# Reading a minibinder's interface with a tail terminator

An aspartate on a strand of the target, a tail terminator protein, offers its negative charge where the first and fifth helices of a 90-residue minibinder meet the surface. Nearby lie tyrosine rings, glutamates and the target's N-terminal loop.

Target sequence: MSDLLDEDAPDAEDFVICAMASVMACSGEKFSGDEWPFCIVQRVAGADLPDEGIDYPVVQLDFYAPGIQAAKAAANEGHRRMMYLARNLVDINMSDGSIANADYVKTFQKAVKLPYADDLIRRYSARYELGLSYVAV

Starting binder: DFELHARARRLVIDSLEQLVQMGVSLDEFGRRLDRVISGEVTAEEFVEDYNARFFPEATLDQWREFLAADAGLVNRLATKYIRRYNAKHQ

The two are predicted to dock like this:
Amino acid sequence: MSDLLDEDAPDAEDFVICAMASVMACSGEKFSGDEWPFCIVQRVAGADLPDEGIDYPVVQLDFYAPGIQAAKAAANEGHRRMMYLARNLVDINMSDGSIANADYVKTFQKAVKLPYADDLIRRYSARYELGLSYVAV
Amino acid sequence: DFELHARARRLVIDSLEQLVQMGVSLDEFGRRLDRVISGEVTAEEFVEDYNARFFPEATLDQWREFLAADAGLVNRLATKYIRRYNAKHQ
């Protein structure tokens, strides 16, 4: 057994949500009303490699704010946070108490405007591929 | 892409495990690799003068490939896994 590998798959959505918490309101499914900007995180694809002790998810981040400029600004701020994770070994305290980090973060798609049925709120959507090392316990 | 990253990661993990098995210092390996990143030592010197002591030619070929393609990647991976090993054995 390799001393360098751990055995528990981290929750990719929780990882990104926790990483984004210092930057903006972020969640997996709930829209929190009047708090702007906010970010929704969804795992949309990816290859899990349990024998290698790493998960390679693709996550989608949707940034919402009133007006195009605010939504773009939120997407840009989110992008800066994701690239910070890409360039640094950042330990993220997960909701379950574990500590996870990403070996790899790559921009799959920089933010683009997507349709949203609201008079004021605009949506910008981005995708990132991560490599999340398995964690202990 | 993630497949390139996975190959680089496998190379680094397997290399560090081999060094541990042989009793070779991981910290020394990491310091020598840092010198490649800083430009103090060429990738060729690192592979031919240091790695060649420990690894078969197939592994040396992989090190040549990844140091040419993205030396920063293998350095970050080595740094991470050396730190993990040291934390588990302190």

That aspartate is the target's Asp103. Each mutant below changes the binder and is compared with the best design so far. All structures and effects on binding are computed by a prediction model, not measured.

## 1. What does alanine 6 to arginine do?

Result: The calculation has no preference, and the starting design stays. In helix 1, Ala6 rests against target Tyr56 and makes a backbone hydrogen bond to it. Arginine instead reaches target Leu49 and forms a salt bridge with Glu52. Binder Arg10 loses its own bridge to that glutamate, so one charge pair may simply replace another.

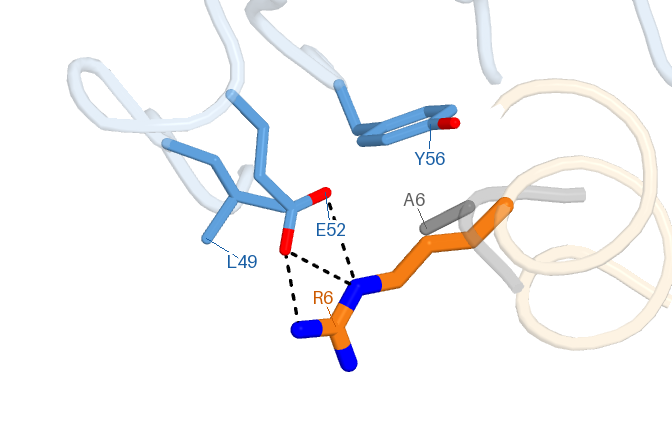
Alanine 6 to arginine beside target Leu49, Glu52 and Tyr56, with the old side chain gray, the new one orange and target residues blue. In every panel, a dashed line is a polar contact in that particular model; the text follows the consensus of the predictions, so the two can differ.

## 2. How does aspartate 1 to threonine fare with histidine 5 to methionine?

Result: The pair is disfavored by the calculation, which finds no reliable placement for the binder. Asp1 only grazes the target, but His5 hydrogen-bonds to target Tyr56 and lies against Asp103 and Tyr104. Methionine lacks its ring and polar nitrogens, a plausible cost, though the two changes cannot be separated here.

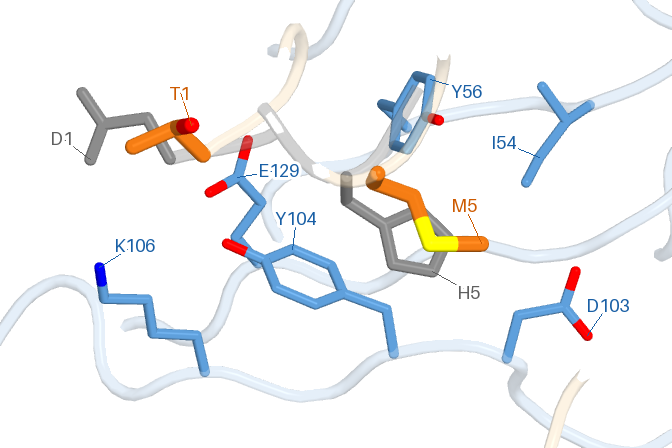
Aspartate 1 to threonine and histidine 5 to methionine near target Tyr56, Asp103 and Tyr104.

## 3. What about aspartate 1 to asparagine with leucine 77 to phenylalanine?

Result: The calculation disfavors this mutant and leaves its binding position uncertain. Asparagine removes a charge at the fringe of the interface. Leu77, in helix 5, sits against target Asp103, where a larger, rigid ring might crowd the neighboring side chains.

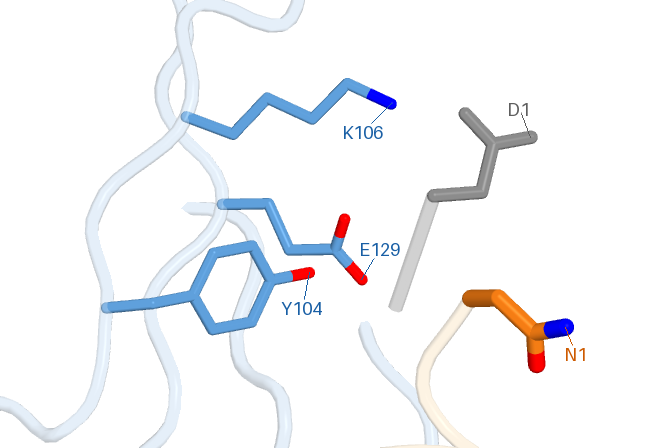
Aspartate 1 to asparagine near target Tyr104, Lys106 and Glu129.

## 4. What follows from glutamate 17 to histidine and tyrosine 85 to histidine?

Result: The calculation rates the mutant about level, and it is not kept. Glu17 hydrogen-bonds to target Ser2 and Tyr85 leans on Leu4, while neither histidine holds a lasting contact. Binder Tyr81 and Arg84 also lose contacts with this loop, suggesting that the prediction tolerates a looser hold on the target's N-terminus.

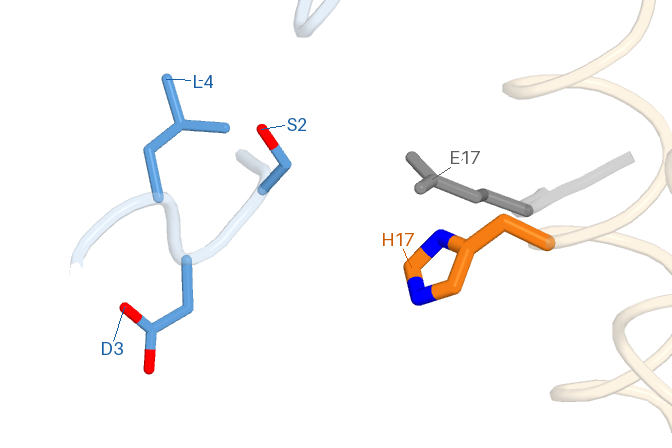
Glutamate 17 to histidine near target Ser2, Asp3 and Leu4.

## 5. How do histidine 5 to leucine and arginine 84 to leucine compare?

Result: They are disfavored by the calculation, and no dependable complex emerges. Leucine can reproduce neither His5's hydrogen bond to target Tyr56 nor Arg84's bonds to target Asp6 and the Leu4 backbone. Either loss could contribute.

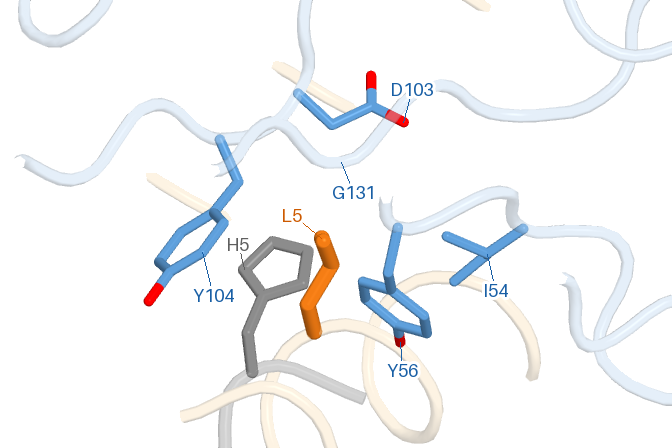
Histidine 5 to leucine among target Ile54, Tyr56, Asp103 and Tyr104.

## 6. What happens with aspartate 1 to asparagine and tyrosine 81 to methionine?

Result: The calculation is indifferent, so the starting design remains. Position 1 still just brushes the target. Methionine gives up Tyr81's packing on target Leu4 and its hydrogen bond to Ser133, but binder Arg9 now bonds to that serine, perhaps compensating. The tolerance of Asn1 here casts suspicion on Phe77 in mutant 3.

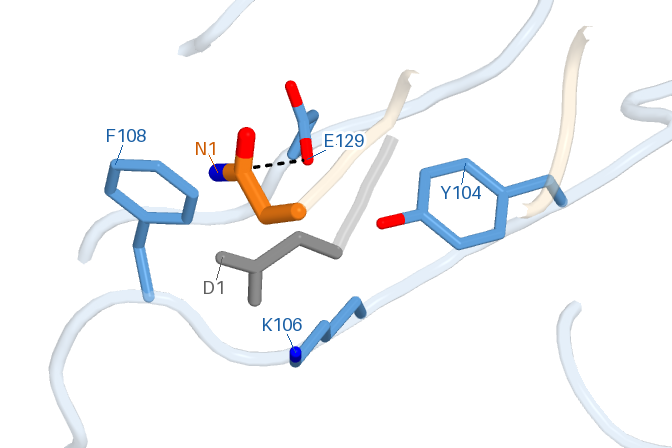
Aspartate 1 to asparagine beside target Tyr104, Lys106, Phe108 and Glu129.

## 7. What is the effect of arginine 10 to histidine?

Result: This single change is disfavored by the calculation, which cannot settle on a bound arrangement. Arg10 forms a salt bridge from helix 1 to target Glu52. Histidine is shorter and mostly uncharged, so it probably leaves that acid without a partner. In mutant 1, which also lost this bridge, Arg6 supplied a replacement.

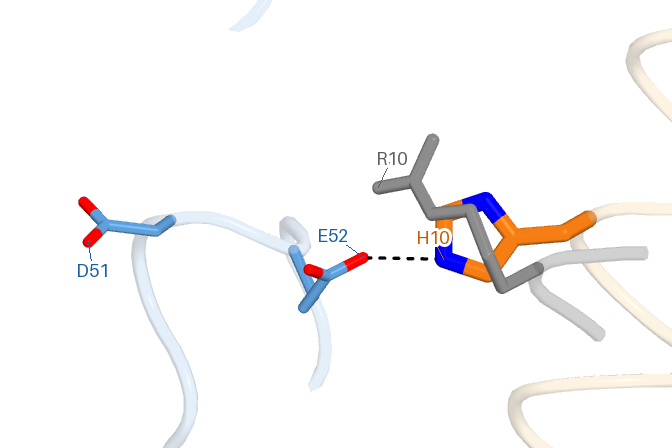
Arginine 10 to histidine near target Asp51 and Glu52.

## 8. Where do phenylalanine 2 to glutamate and lysine 88 to glutamine lead?

Result: The calculation disfavors them and yields no trustworthy pose. Phe2 covers target Ala47, Tyr56, Tyr104 and Glu129, and a glutamate there would bring like charges together. Glutamine also removes the charge that Lys88 pairs with target Asp6. Both changes plausibly make the binder too negative for this acidic site.

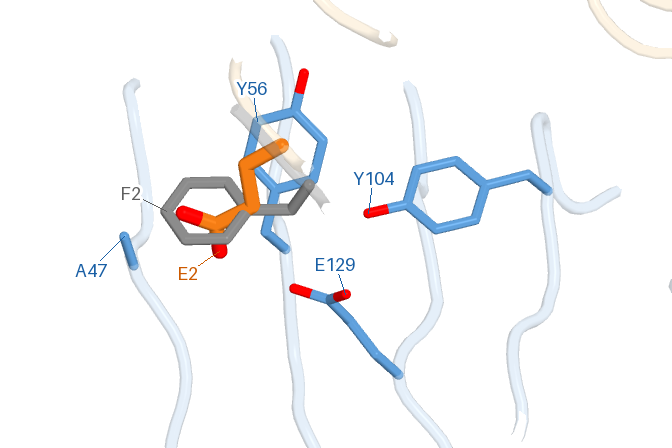
Phenylalanine 2 to glutamate near target Ala47, Tyr56, Tyr104 and Glu129.

## 9. What comes of arginine 9 to methionine plus isoleucine 13 to proline?

Result: Disfavored by the calculation, this mutant has no convincing docked position. Arg9 bridges to target Asp103 and hydrogen-bonds to the backbone of Glu52 and Gly53, which methionine's side chain cannot do. Ile13 contacts target Leu4, and proline there may also kink helix 1.

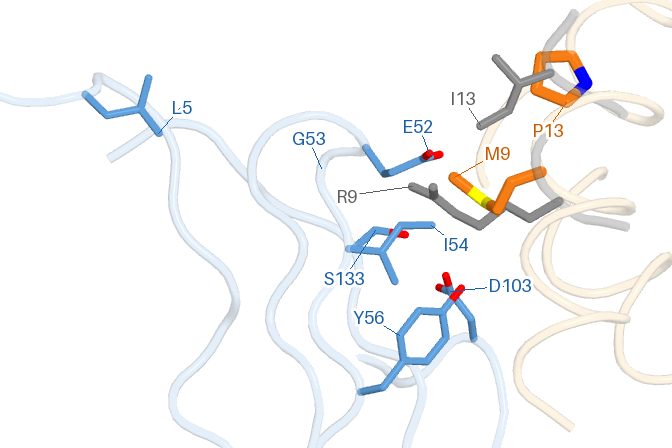
Arginine 9 to methionine and isoleucine 13 to proline near target Glu52, Gly53, Ile54 and Asp103.

## 10. How does aspartate 1 to asparagine fare with histidine 5 to phenylalanine?

Result: The calculation finds little difference, and the mutant is set aside. Asn1 remains peripheral. Phenylalanine loses the hydrogen bond to target Tyr56 but keeps the packing on Tyr56, Asp103 and Tyr104 and adds Ile54. A flat ring may therefore matter more at position 5 than that bond does.

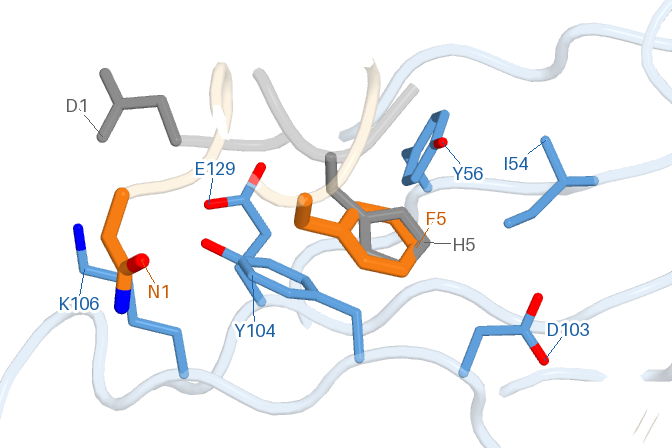
Aspartate 1 to asparagine and histidine 5 to phenylalanine near target Ile54, Tyr56, Asp103 and Tyr104.

## 11. What about phenylalanine 2 to methionine with lysine 80 to glutamate?

Result: The combination is disfavored by the calculation, with the binder's placement unresolved. Methionine removes the ring that lies against target Tyr56 and Tyr104. Lys80 pairs with target Asp103 and hydrogen-bonds to Asn101 and Ser133, so reversing its charge could turn attraction into repulsion. Neither change is tested alone.

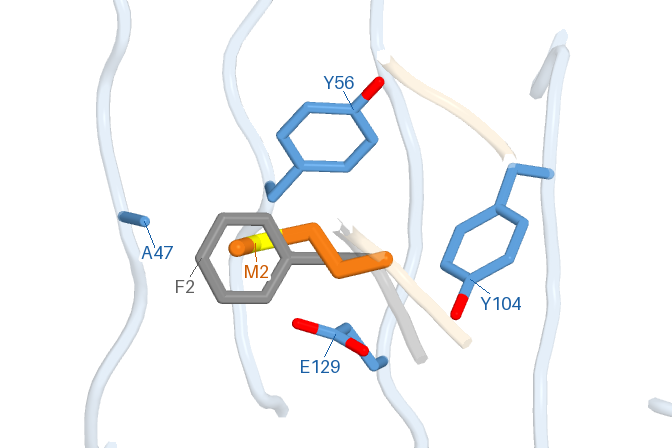
Phenylalanine 2 to methionine beside target Ala47, Tyr56, Tyr104 and Glu129.

## 12. What do alanine 6 to proline and leucine 77 to alanine do?

Result: The calculation disfavors the pair and offers no firm model of the complex. Proline could distort helix 1 where Ala6 meets target Tyr56, while alanine would shorten the side chain that reaches target Asp103 from position 77. Either might unseat the binder.

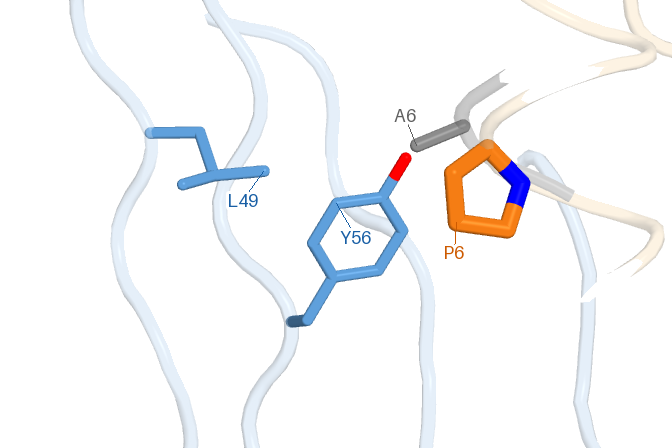
Alanine 6 to proline near target Leu49 and Tyr56.

## 13. What follows from phenylalanine 2 to arginine and alanine 6 to leucine?

Result: This mutant is favored by the calculation and becomes the best design so far. Arg2 keeps phenylalanine's packing on target Tyr56 and Tyr104 and the backbone hydrogen bond to Tyr104, and adds a salt bridge to Glu129. Leu6 extends beyond Tyr56 to target Leu49 and Glu52.

Binder Arg9 loses its bridge to target Asp103, while His5 gains a hydrogen bond there. Charge matching and fuller nonpolar packing both offer explanations, but the credit belongs to the pair.

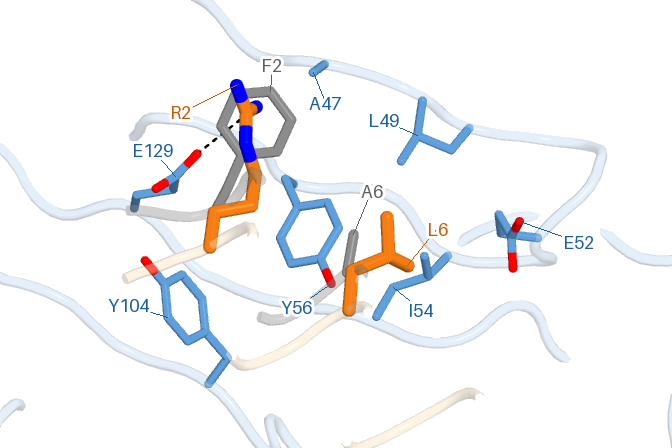
Phenylalanine 2 to arginine and alanine 6 to leucine near target Leu49, Glu52, Tyr56, Tyr104 and Glu129.

## 14. What is the effect of histidine 5 to methionine?

Result: The calculation disfavors it, so His5 stays. Methionine touches target Ile54, Asp103 and Tyr104, but loses the hydrogen bonds to Tyr56 and Asp103 and the packing on Tyr56. Since phenylalanine was tolerated in mutant 10 and keeps that packing, the missing ring is a likely cause.

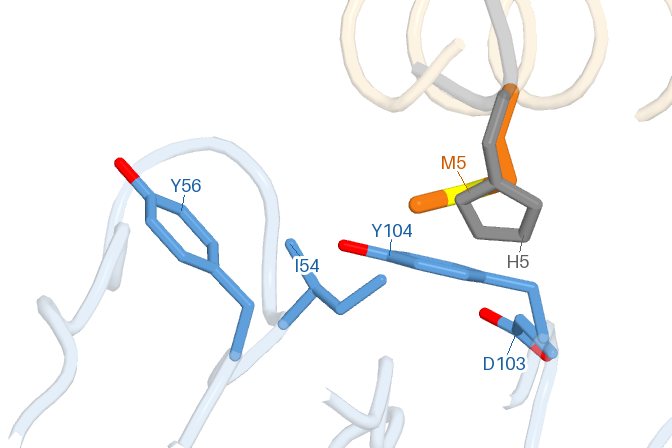
Histidine 5 to methionine among target Ile54, Tyr56, Asp103 and Tyr104.

## 15. How do asparagine 51 to alanine and tyrosine 81 to phenylalanine compare?

Result: Both are carried forward, as the pair is favored by the calculation. Position 51, in helix 3, has no persistent target contact before or after. Without its hydroxyl, residue 81 trades a hydrogen bond to target Ser133 for packing on Leu4, which binder Arg84 now also touches. That nonpolar fit may help, though alanine could also contribute by steadying its helix.

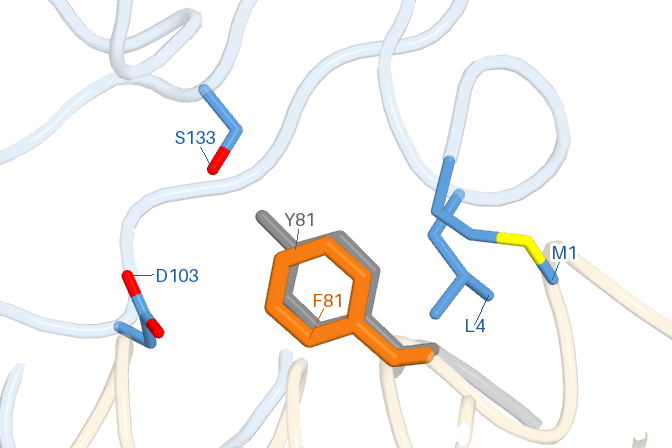
Tyrosine 81 to phenylalanine near target Met1, Leu4, Asp103 and Ser133.

## 16. What happens with arginine 76 to isoleucine?

Result: The change is disfavored by the calculation and dropped. Arg76 lies against target Asn88, whereas isoleucine contacts Asp103, whose charge it cannot balance. Binder Phe81 and Arg84 also lose their packing on target Leu4, hinting that helix 5 sits less well without the long, polar side chain.

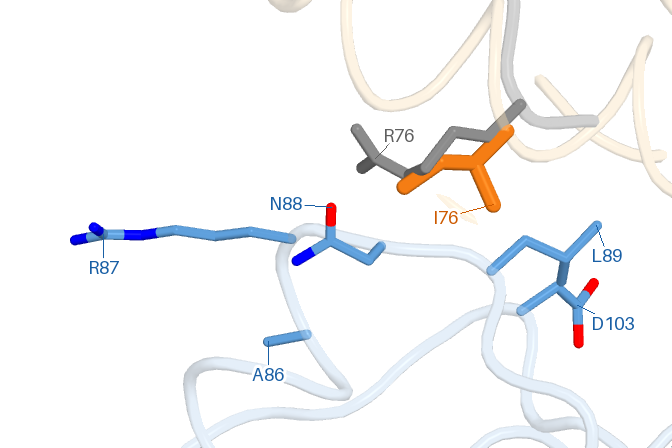
Arginine 76 to isoleucine near target Ala86, Arg87, Asn88, Leu89 and Asp103.

## 17. What does leucine 73 to methionine do?

Result: The calculation favors it, making this the best design so far. Leu73, in helix 5, only skims target Asp103, and methionine makes no regular target contact. The contacts do not explain the gain.

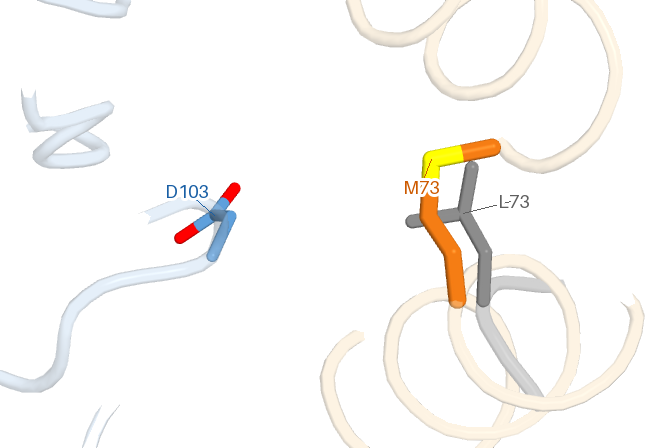
Leucine 73 to methionine near target Asp103.

## 18. What comes of alanine 71 to proline plus asparagine 75 to serine?

Result: The calculation sees roughly a tie, and neither change is kept. Both positions are in helix 5 and make no sustained target contact in either form, which may be why even a proline is tolerated.

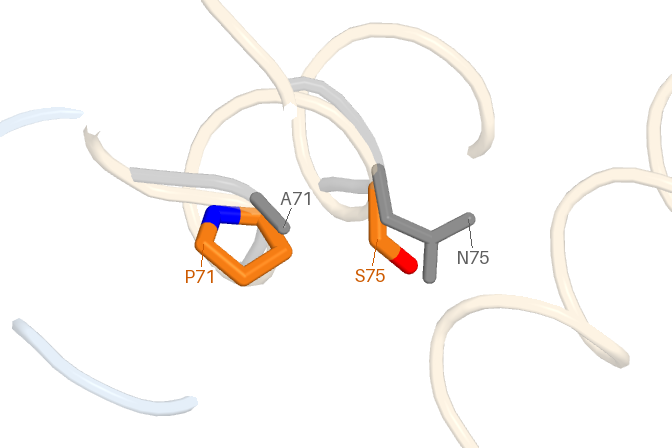
Alanine 71 to proline and asparagine 75 to serine, with no target residue close enough to draw.

## 19. Where do tryptophan 63 to phenylalanine and arginine 76 to isoleucine lead?

Result: The mutant is disfavored by the calculation and not adopted. Position 63, in helix 4, stays off the interface. Arg76 by now hydrogen-bonds to the backbone of target Ala86 and lies along Arg87 and Asn88. Isoleucine packs on target Arg87, Leu89 and Asp103 but loses that bond. This echoes mutant 16, although Phe63 may contribute too.

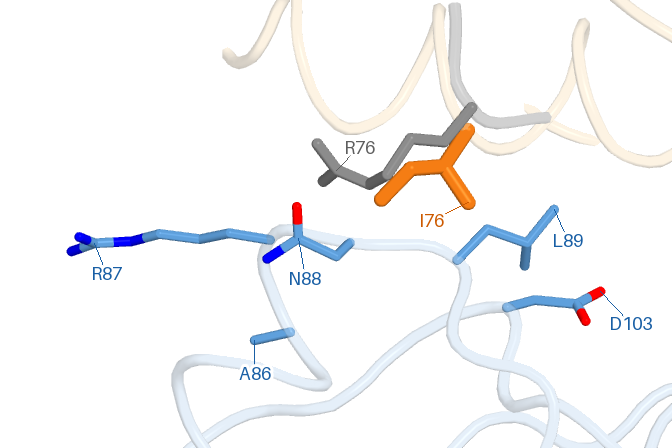
Arginine 76 to isoleucine beside target Ala86, Arg87, Asn88, Leu89 and Asp103.

## Which design comes out best?

Mutant 17 is the overall best, strongly favored by the calculation over the start and with a confidently predicted interface. It carries phenylalanine 2 to arginine, alanine 6 to leucine, asparagine 51 to alanine, leucine 73 to methionine and tyrosine 81 to phenylalanine.

Final binder: DRELHLRARRLVIDSLEQLVQMGVSLDEFGRRLDRVISGEVTAEEFVEDYAARFFPEATLDQWREFLAADAGMVNRLATKFIRRYNAKHQ

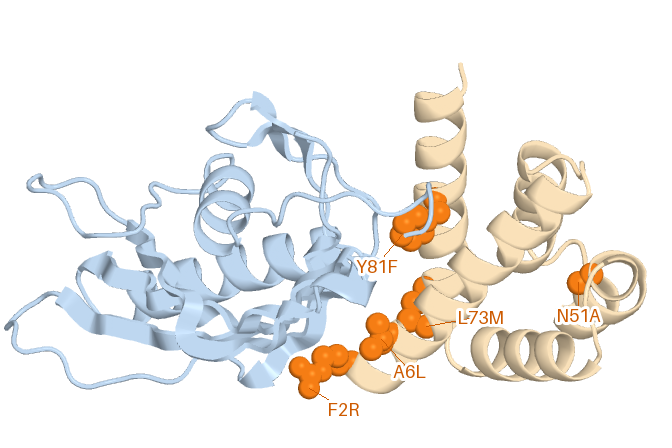
The final complex, with the target pale blue, the binder pale orange and side chains that differ from the start as orange spheres.

## What does this target want from a binder?

The predictions favor positive side chains facing the target's acids. In the final model, binder Arg2 meets Glu129, Arg10 meets Glu52, Arg9 and Lys80 meet Asp103, and Arg84 and Lys88 meet Asp6. Single changes support Arg10, and also Arg76 beside target Ala86 to Asn88. Evidence for the others comes from paired changes.

Between these charges, the predictions favor close packing: a ring at binder position 5 against target Tyr56 and Tyr104, Leu6 against target Leu49, and Leu77 against Asp103. Phe81 suits target Leu4, although some contacts with that loop can be lost at little predicted cost. Ala51 and Met73 belong to favored mutants without a direct interface role.

The predictions argue against methionine at binder position 5, histidine at 10 and isoleucine at 76. With less certainty, because each came with a second change, they also advise avoiding acids at 2 or 80, prolines within helix 1, and a much larger or smaller side chain at 77.